# A nanobody against a Klebsiella RND efflux permease subunit

The surface covered by the starting nanobody combined strands, a loop and adjoining helices of the target, a Klebsiella efflux RND transporter permease subunit (possibly just one domain of it). Hydrophobic side chains lay among lysines and an arginine. All structures and binding effects here were model predictions, and experiments might show something different.

Target sequence: PNIAQTQVKLIPKAPGMTPEEVESRVITPIEQEMLGIPNQAILRSAAKYAIADITIDFTDGTDIYWARQQVAERLSGVMGDLP

Starting nanobody: EVQLLESGGGLVQAGDSLRLSCAASGRTFSIYAMGWFRQAPGKEREFVAAIVWSDGKTYYADSVKGRFTISRDNAKNTVYLQMNSLKPEDTAIYYCAAMRLGVPKGYDSEKFYDYWGQGTQVTVSS

In silico complex, binder last:
Amino acid sequence: PNIAQTQVKLIPKAPGMTPEEVESRVITPIEQEMLGIPNQAILRSAAKYAIADITIDFTDGTDIYWARQQVAERLSGVMGDLP
Amino acid sequence: EVQLLESGGGLVQAGDSLRLSCAASGRTFSIYAMGWFRQAPGKEREFVAAIVWSDGKTYYADSVKGRFTISRDNAKNTVYLQMNSLKPEDTAIYYCAAMRLGVPKGYDSEKFYDYWGQGTQVTVSS
Repeated sequence: PNIAQTQVKLIPKAPGMTPEEVESRVITPIEQEMLGIPNQAILRSAAKYAIADITIDFTDGTDIYWARQQVAERLSGVMGDLP
Repeated sequence: EVQLLESGGGLVQAGDSLRLSCAASGRTFSIYAMGWFRQAPGKEREFVAAIVWSDGKTYYADSVKGRFTISRDNAKNTVYLQMNSLKPEDTAIYYCAAMRLGVPKGYDSEKFYDYWGQGTQVTVSS
């Protein structure tokens, strides 16, 4: 039987931004807000032209609906700080 | 926050084609994926197709593979569902949906879609 990792992904759009701008203006603020979420195991990100790709892996056994709620709440809290 | 408006539904004959559109407006900043679901009378809503915004990768229910194509227009925040070779079994209300936060293999589970349109009726007569 498969043991699926609890993982939440988000892809913020950043029109017109270079990867460097995406990293500093989008990814960093989001990552800082996400670090407070309990039960996270790995936070990974990649800056691309005009898009960030952010993945949060949670510890095994974490409820996926709870995890998504935690990420959604933190994202809402940081959205005012994003360009 | 995000509003979805479907269009393009109607009454057609078996074998015909239709194109559905879904325009997203509002805070579309972090939409991970958009998709289409459908619900026939007396049945549960079922997955039809999805497209991931970052790479354009598409997913289809087995019942529509080869006949339906999902696509997007990034400039308009719009997704399309091209439905070819329509069958009476495709008769349903078609709903556009948007997923803000992605999960592994979650593209076909309606519980992971956060925003939903009102639906557009597609009726395929024999």

Numbering runs sequentially along each chain, without an antibody scheme, and every mutation was in the binder.

At the start, binder F29 in CDR1 sat against target P12, M79 and L82, while binder Y32, W53 and S54 covered target K9, I11 and K13. In CDR3, L101, V103 and F112 gathered around target R68, which formed a salt bridge with binder D114.

## CDR3 and the neighbouring CDR1 contacts

Round 1: introducing Y32L, P104N and F112I lowered predicted affinity. In CDR1, L32 only grazed the target K9 and I11 that tyrosine had covered. In CDR3, N104 added hydrogen bonds to the backbone of target Q5 and Q7, but I112 kept only Y65 and its backbone hydrogen bond to R68, losing the packing against target I64 and R68. The new polar contacts apparently could not offset the loss of aromatic surface.

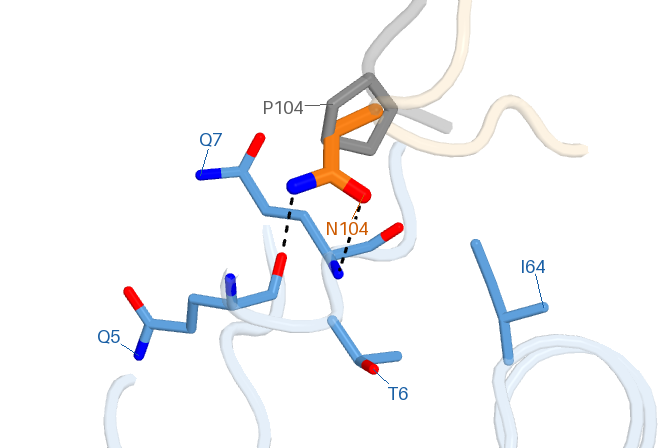
P104N near target Q5, Q7 and I64, with the old side chain gray, the new one orange and target residues blue. Throughout, dashed lines are the polar contacts of just the one model drawn; the text follows the consensus of the predictions, so the two can differ.

Round 2: for I31P, L101I and G102Q, the prediction was much weaker binding than the running best, still the starting design. No reliable pose emerged. Binder I31 had been peripheral, but L101 had nestled among target V8, R68, V71 and A72, and G102 had paired its backbone with target K9. A β-branched residue followed by a bulky replacement for glycine may have distorted this stretch.

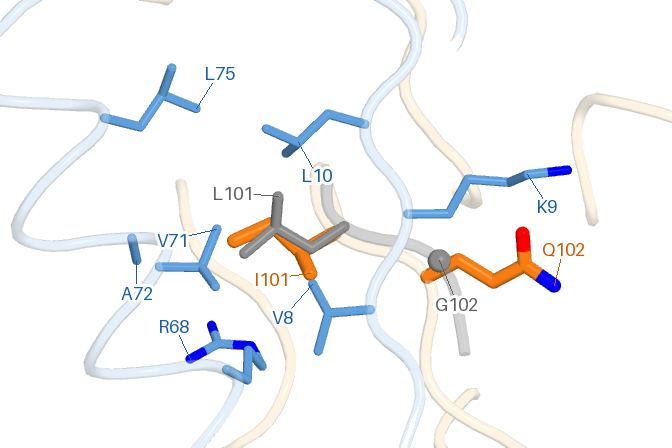
L101I and G102Q near target V8, K9, R68, V71 and A72.

Round 3: following L101R and F112D, modelled binding was greatly reduced, and the complex could not be placed with confidence. Both original side chains had covered the largely nonpolar surface around target R68. Charges there would probably be costly to strip of water.

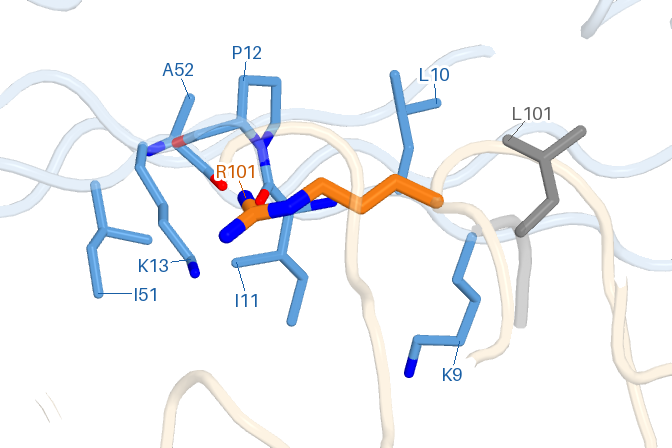
L101R, laid onto the earlier design's pose, near target K9, L10, I11 and P12.

Round 4: what S30D and P104L did to predicted binding was leave it about the same. Binder S30 had skimmed target I11, P12 and L75, whereas D30 rested against L75. L104 kept the proline's contact with target Q7 and added Q5. Both positions seemed tolerant, but neither mutation was kept.

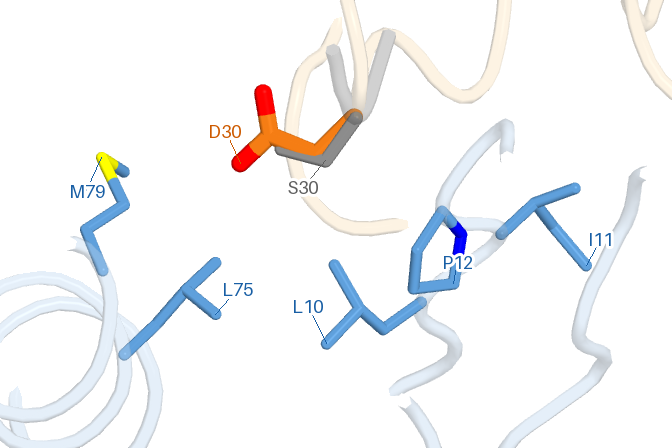
S30D near target I11, P12, L75 and M79.

## CDR1, CDR2 and the target's strands

Round 5 evaluated R27Q, T28F and S54P, and this binder was predicted to bind more strongly than the running best. In CDR1, Q27 lost a faint contact with target M79, and F28 brushed target K13 as threonine had. In CDR2, P54 still lay against target I11.

Elsewhere, binder D55 gained a salt bridge with target K48, binder S30 hydrogen-bonded to the target I11 backbone, and binder F29 reached target I30. Binder L101 and P104 let go of target V8 and Q7, respectively. Proline may have stiffened CDR2 in a useful shape, though its effect was not isolated. All three mutations were carried forward.

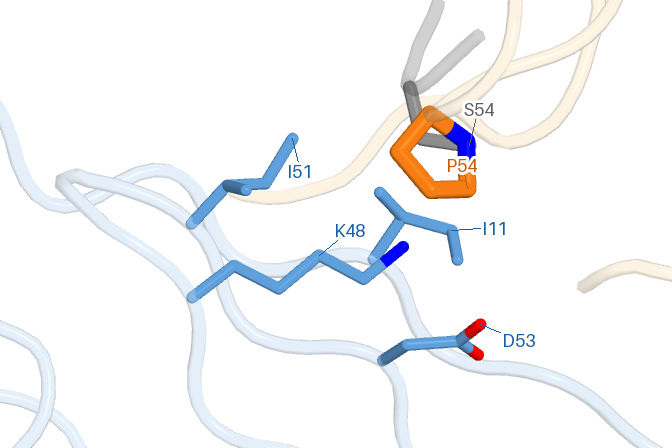
S54P near target I11, K48, I51 and D53.

## The hydrophobic patch and target R68

Round 6: introducing V52R and L101D sharply lowered computed affinity and left no dependable pose. Binder V52 had made no lasting target contact, so arginine could have disturbed CDR2 itself. L101 had been lying against target L10, R68 and A72, and aspartate probably suited that greasy patch poorly despite the nearby arginine.

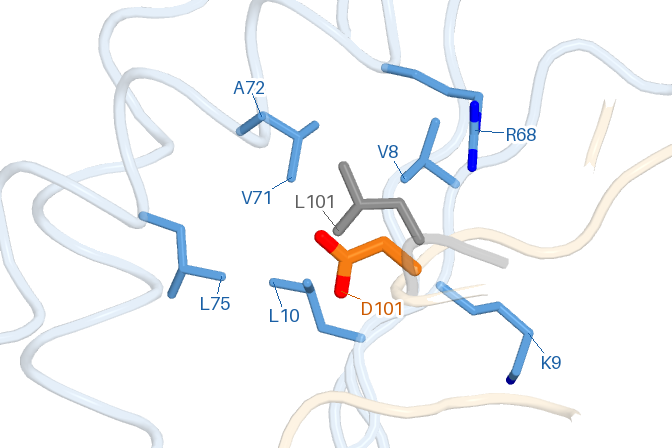
L101D, laid onto the earlier design's pose, near target L10, R68, V71 and A72.

Round 7: with L101Q, K105R and D114E, the predicted call was a large weakening, without a trustworthy pose. Binder K105 had only skirted target Q5. Glutamine made position 101 polar, while glutamate kept the charge at 114 but lengthened the partner of target R68. Either could have upset the fit.

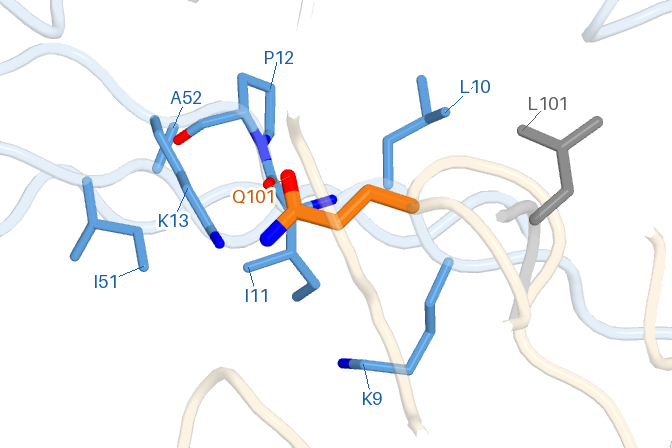
L101Q, laid onto the earlier design's pose, near target K9, L10, I11 and P12.

Round 8: following I31F, Y32R and D114S, predicted binding fell steeply and the pose became uncertain. Binder I31 had hardly met target I11, but Y32 had covered target K9 and I11. Arginine would bring like charge toward K9, and serine could not keep the salt bridge to target R68, so there were several plausible causes.

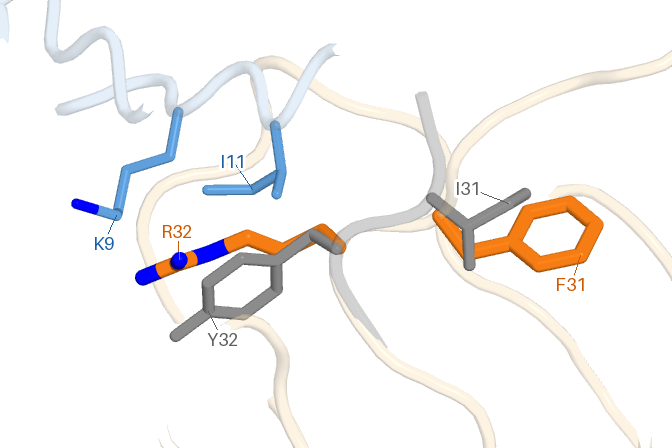
Y32R and I31F, laid onto the earlier design's pose, near target K9 and I11.

Round 9: what F29W and D114P did to modelled binding was weaken it greatly. W29 kept most of the phenylalanine's contacts but lost target I30, and P114 merely grazed target R68. The bridge from binder D55 to target K48 also disappeared. Losing these charge pairs probably hurt, although the larger ring may have contributed.

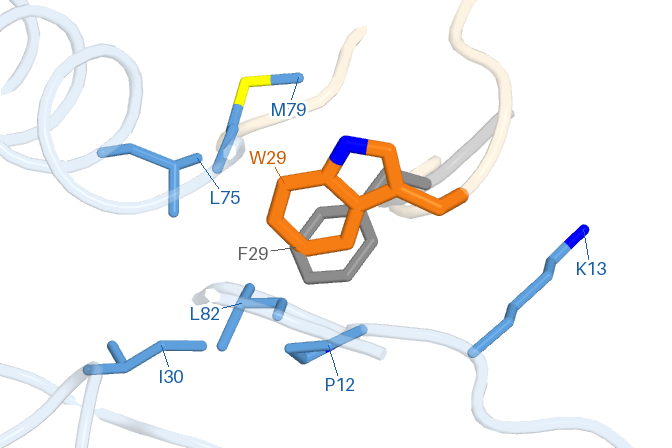
F29W near target P12, I30, L75, M79 and L82.

Round 10 evaluated P54R and V103L, and the variant was expected to bind far more weakly than the running best. It had no convincing pose. Binder P54 had rested on target I11, and V103 against target I64 and R68. Arginine may have been repelled by nearby target K48, or leucine may have been too long for the valine's space.

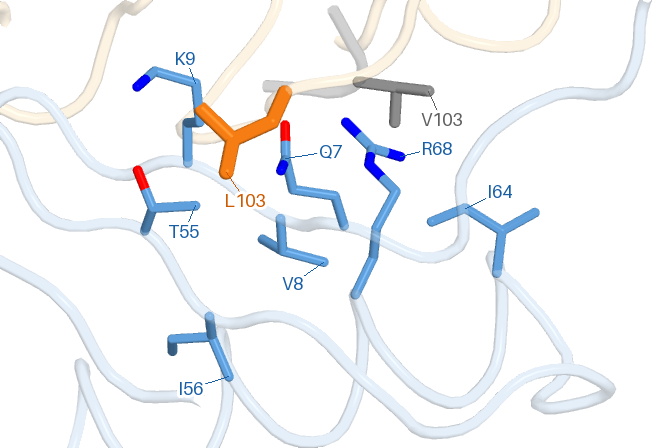
V103L, laid onto the earlier design's pose, near target Q7, V8, I64 and R68.

## The contacts around target P12 and Y65

Round 11: introducing S30A and K111V raised predicted affinity. A30 gave up the serine's hydrogen bond to the target I11 backbone and lightly touched target L10, I11 and P12. In CDR3, V111 lay against target Y65 as lysine had, and in CDR2, W53 regained contact with target K13. Removing a positive charge near target R68 might have helped, but the contacts did not clearly explain the gain. Both mutations joined the running best.

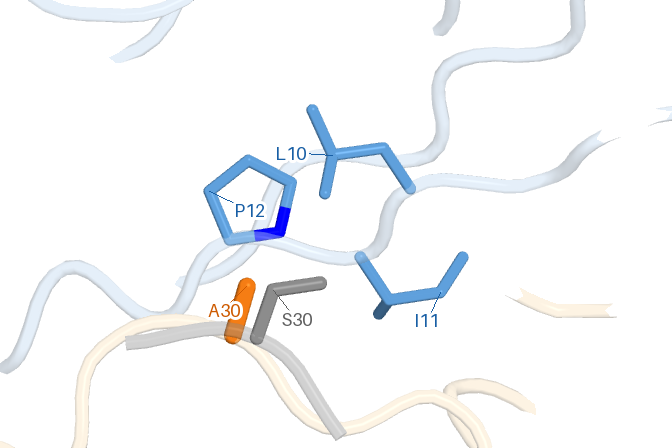
S30A near target L10, I11 and P12.

Round 12: for F29S and A30S, the prediction was much weaker binding. S30 recovered its hydrogen bond, but S29 held only target M79, losing P12, L82 and the backbone pairing with K13. Binder P54 also lost contacts it had in the running best, with target K48, I51 and D53. Since serine at 30 had served in earlier designs, the missing ring was the likelier cause.

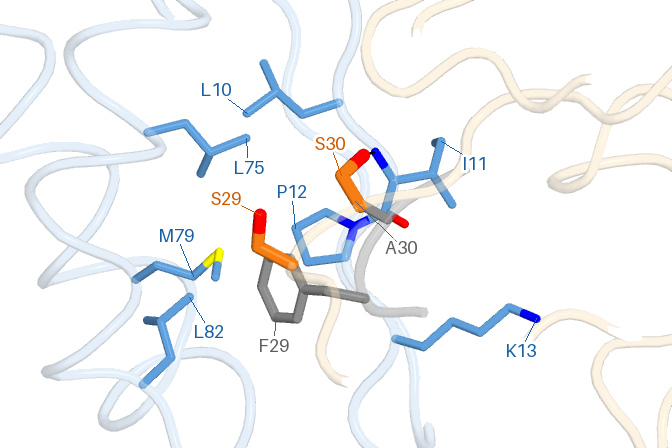
F29S and A30S near target I11, P12, K13, M79 and L82.

Round 13: following G102D and F112Y, computed binding was greatly reduced. The pose shifted. D102 kept the backbone pairing with target K9 and added a backbone hydrogen bond to target R68, but Y112 retained only Y65, losing target I64 and R68. Binder R100 gained a hydrogen bond to target S76, while P54 left target K48, I51 and D53. The added side chain or hydroxyl may have nudged the binder out of register.

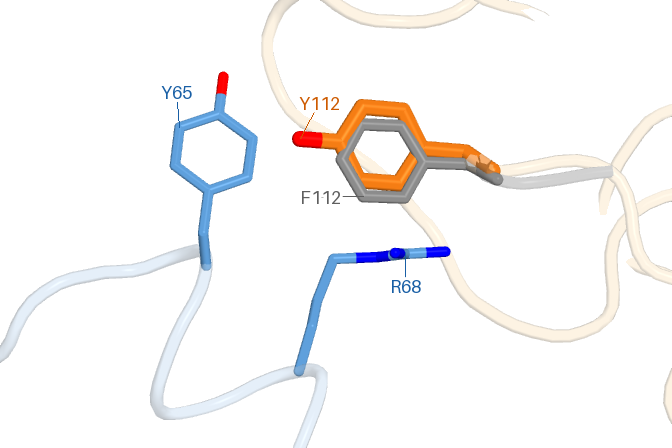
F112Y near target Y65 and R68, with the old binder laid onto the new pose.

Round 14: what F29P and I31A did to predicted binding was weaken it severely, leaving no credible pose. Proline removed both the ring that met target P12, M79 and L82 and the backbone NH available for hydrogen bonding. That seemed more serious than trimming binder I31, which only brushed target I11 and K13.

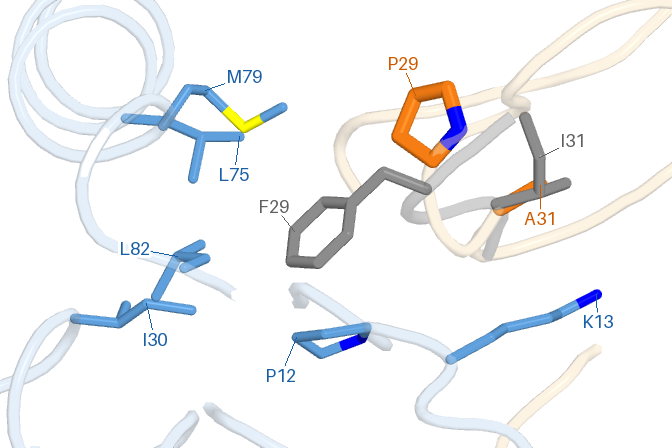
F29P and I31A, laid onto the earlier design's pose, near target P12, K13, M79 and L82.

## CDR1 together with CDR3

Round 15 evaluated I31P and D114G, and modelled binding was far weaker than for the running best. The binder could not be placed reliably. Glycine removed the partner of target R68, and proline may have bent CDR1 where I31 had skimmed target I11 and K13.

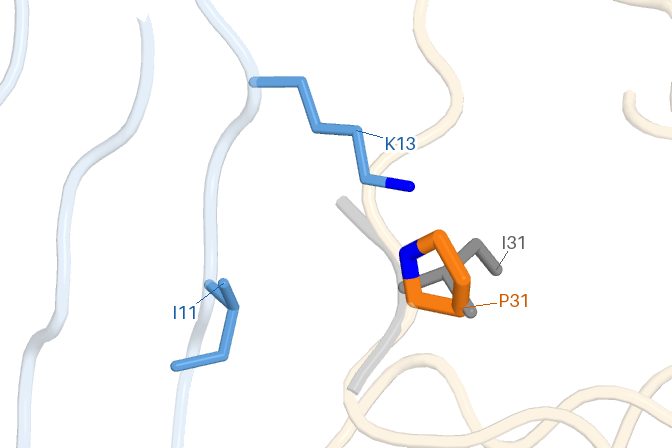
I31P, laid onto the earlier design's pose, near target I11 and K13.

Round 16: introducing F29W and F112I lowered predicted affinity by a large margin. W29 kept the phenylalanine's contacts and also leaned on target K13. I112 held target Y65 and R68 but lost I64, and binder P54 came away from target K48, I51 and D53. With D114 left unchanged this time, suspicion fell on the fit at 29 and 112, though neither was tested alone.

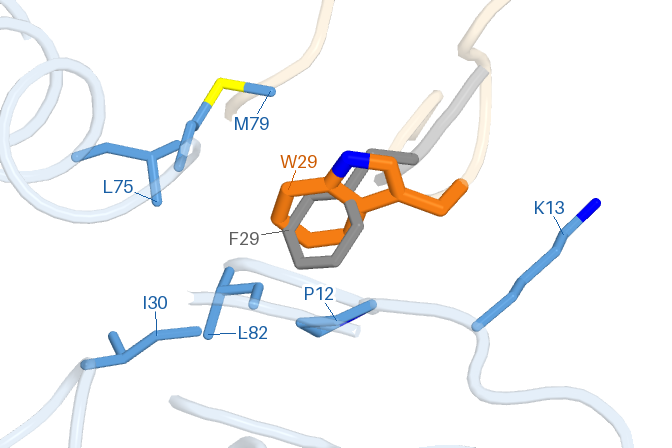
F29W near target P12, K13, M79 and L82.

Round 17: with F29I and L101D, the computed call was a large weakening, and no pose was well supported. Isoleucine replaced the flat ring against target P12, M79 and L82, while aspartate put charge where leucine had met target R68, V71 and A72. Both hydrophobic anchors were probably compromised.

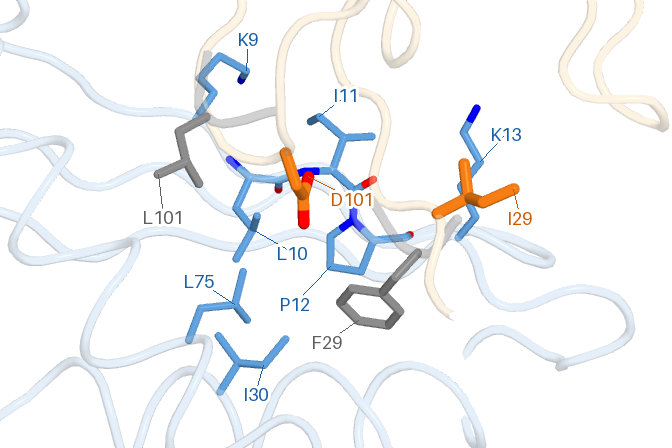
L101D and F29I, laid onto the earlier design's pose, near target L10, P12, I30 and L75.

Round 18: following I31R and D114G, expected binding dropped sharply, again without a reliable pose. The bridge to target R68 was removed, and arginine replaced a light hydrophobic contact near positively charged target K13. Either could have been responsible.

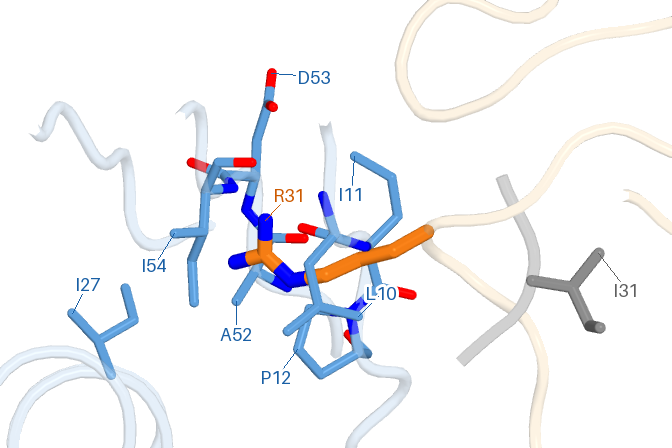
I31R, laid onto the earlier design's pose, near target L10, I11, P12 and D53.

Round 19: what Y32Q and R100Y did to predicted binding was weaken it greatly. Q32 kept target I11 but lost K9. In CDR3, Y100 settled against target L75, which arginine had only grazed along with K9 and A72. Binder L101 and P104 gained contacts on the target strand, but P54 lost target K48, I51 and D53. The new packing apparently did not compensate.

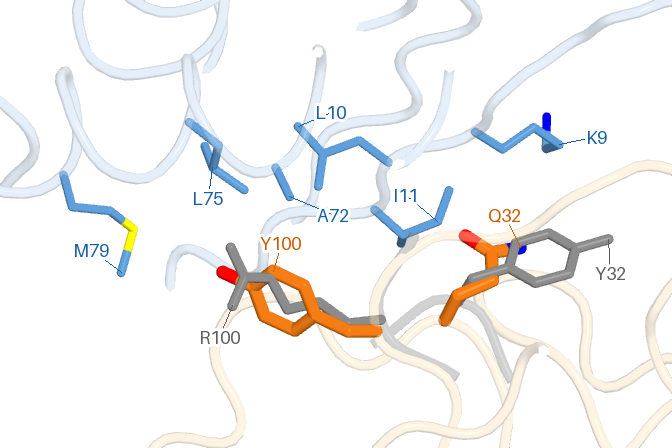
Y32Q and R100Y near target K9, I11, A72 and L75.

## The whole interface

The best design overall came from round 11 and carried R27Q, T28F, S30A, S54P and K111V. It was predicted to bind far better than the start, with moderate confidence in its interface.

Final nanobody: EVQLLESGGGLVQAGDSLRLSCAASGQFFAIYAMGWFRQAPGKEREFVAAIVWPDGKTYYADSVKGRFTISRDNAKNTVYLQMNSLKPEDTAIYYCAAMRLGVPKGYDSEVFYDYWGQGTQVTVSS

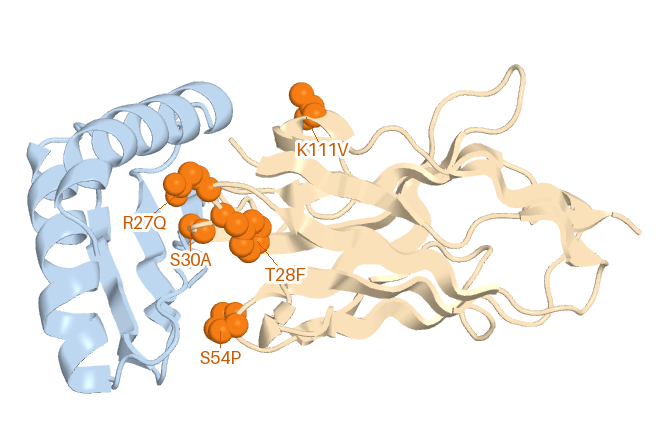
The final complex, with the target pale blue, the binder pale orange and side chains that differ from the start as orange spheres.

Because mutations always came in groups, the preferences at single positions remained inferences. The predictions favored hydrophobic anchors of a particular shape: binder F29 against target P12, M79 and L82, L101 against target R68, V71 and A72, and F112 against target I64, Y65 and R68. They also favored keeping aromatic Y32 over target K9 and I11, G102 paired with the K9 backbone, and compact V103 beside target I64.

Acidic side chains were favored where they could pair, binder D114 with target R68 and binder D55 with target K48. The best design also had aromatic W53 and rigid P54 over target I11 and I51, a small alanine at 30 and an uncharged valine at 111. Binder positions 30 and 104 looked the most forgiving.

The predictions argued against polar or charged residues at 101, resizing the rings at 29 and 112, and replacing Y32 or D114. Changing I31 also called for caution, since every variant that did so fared much worse despite its light contacts.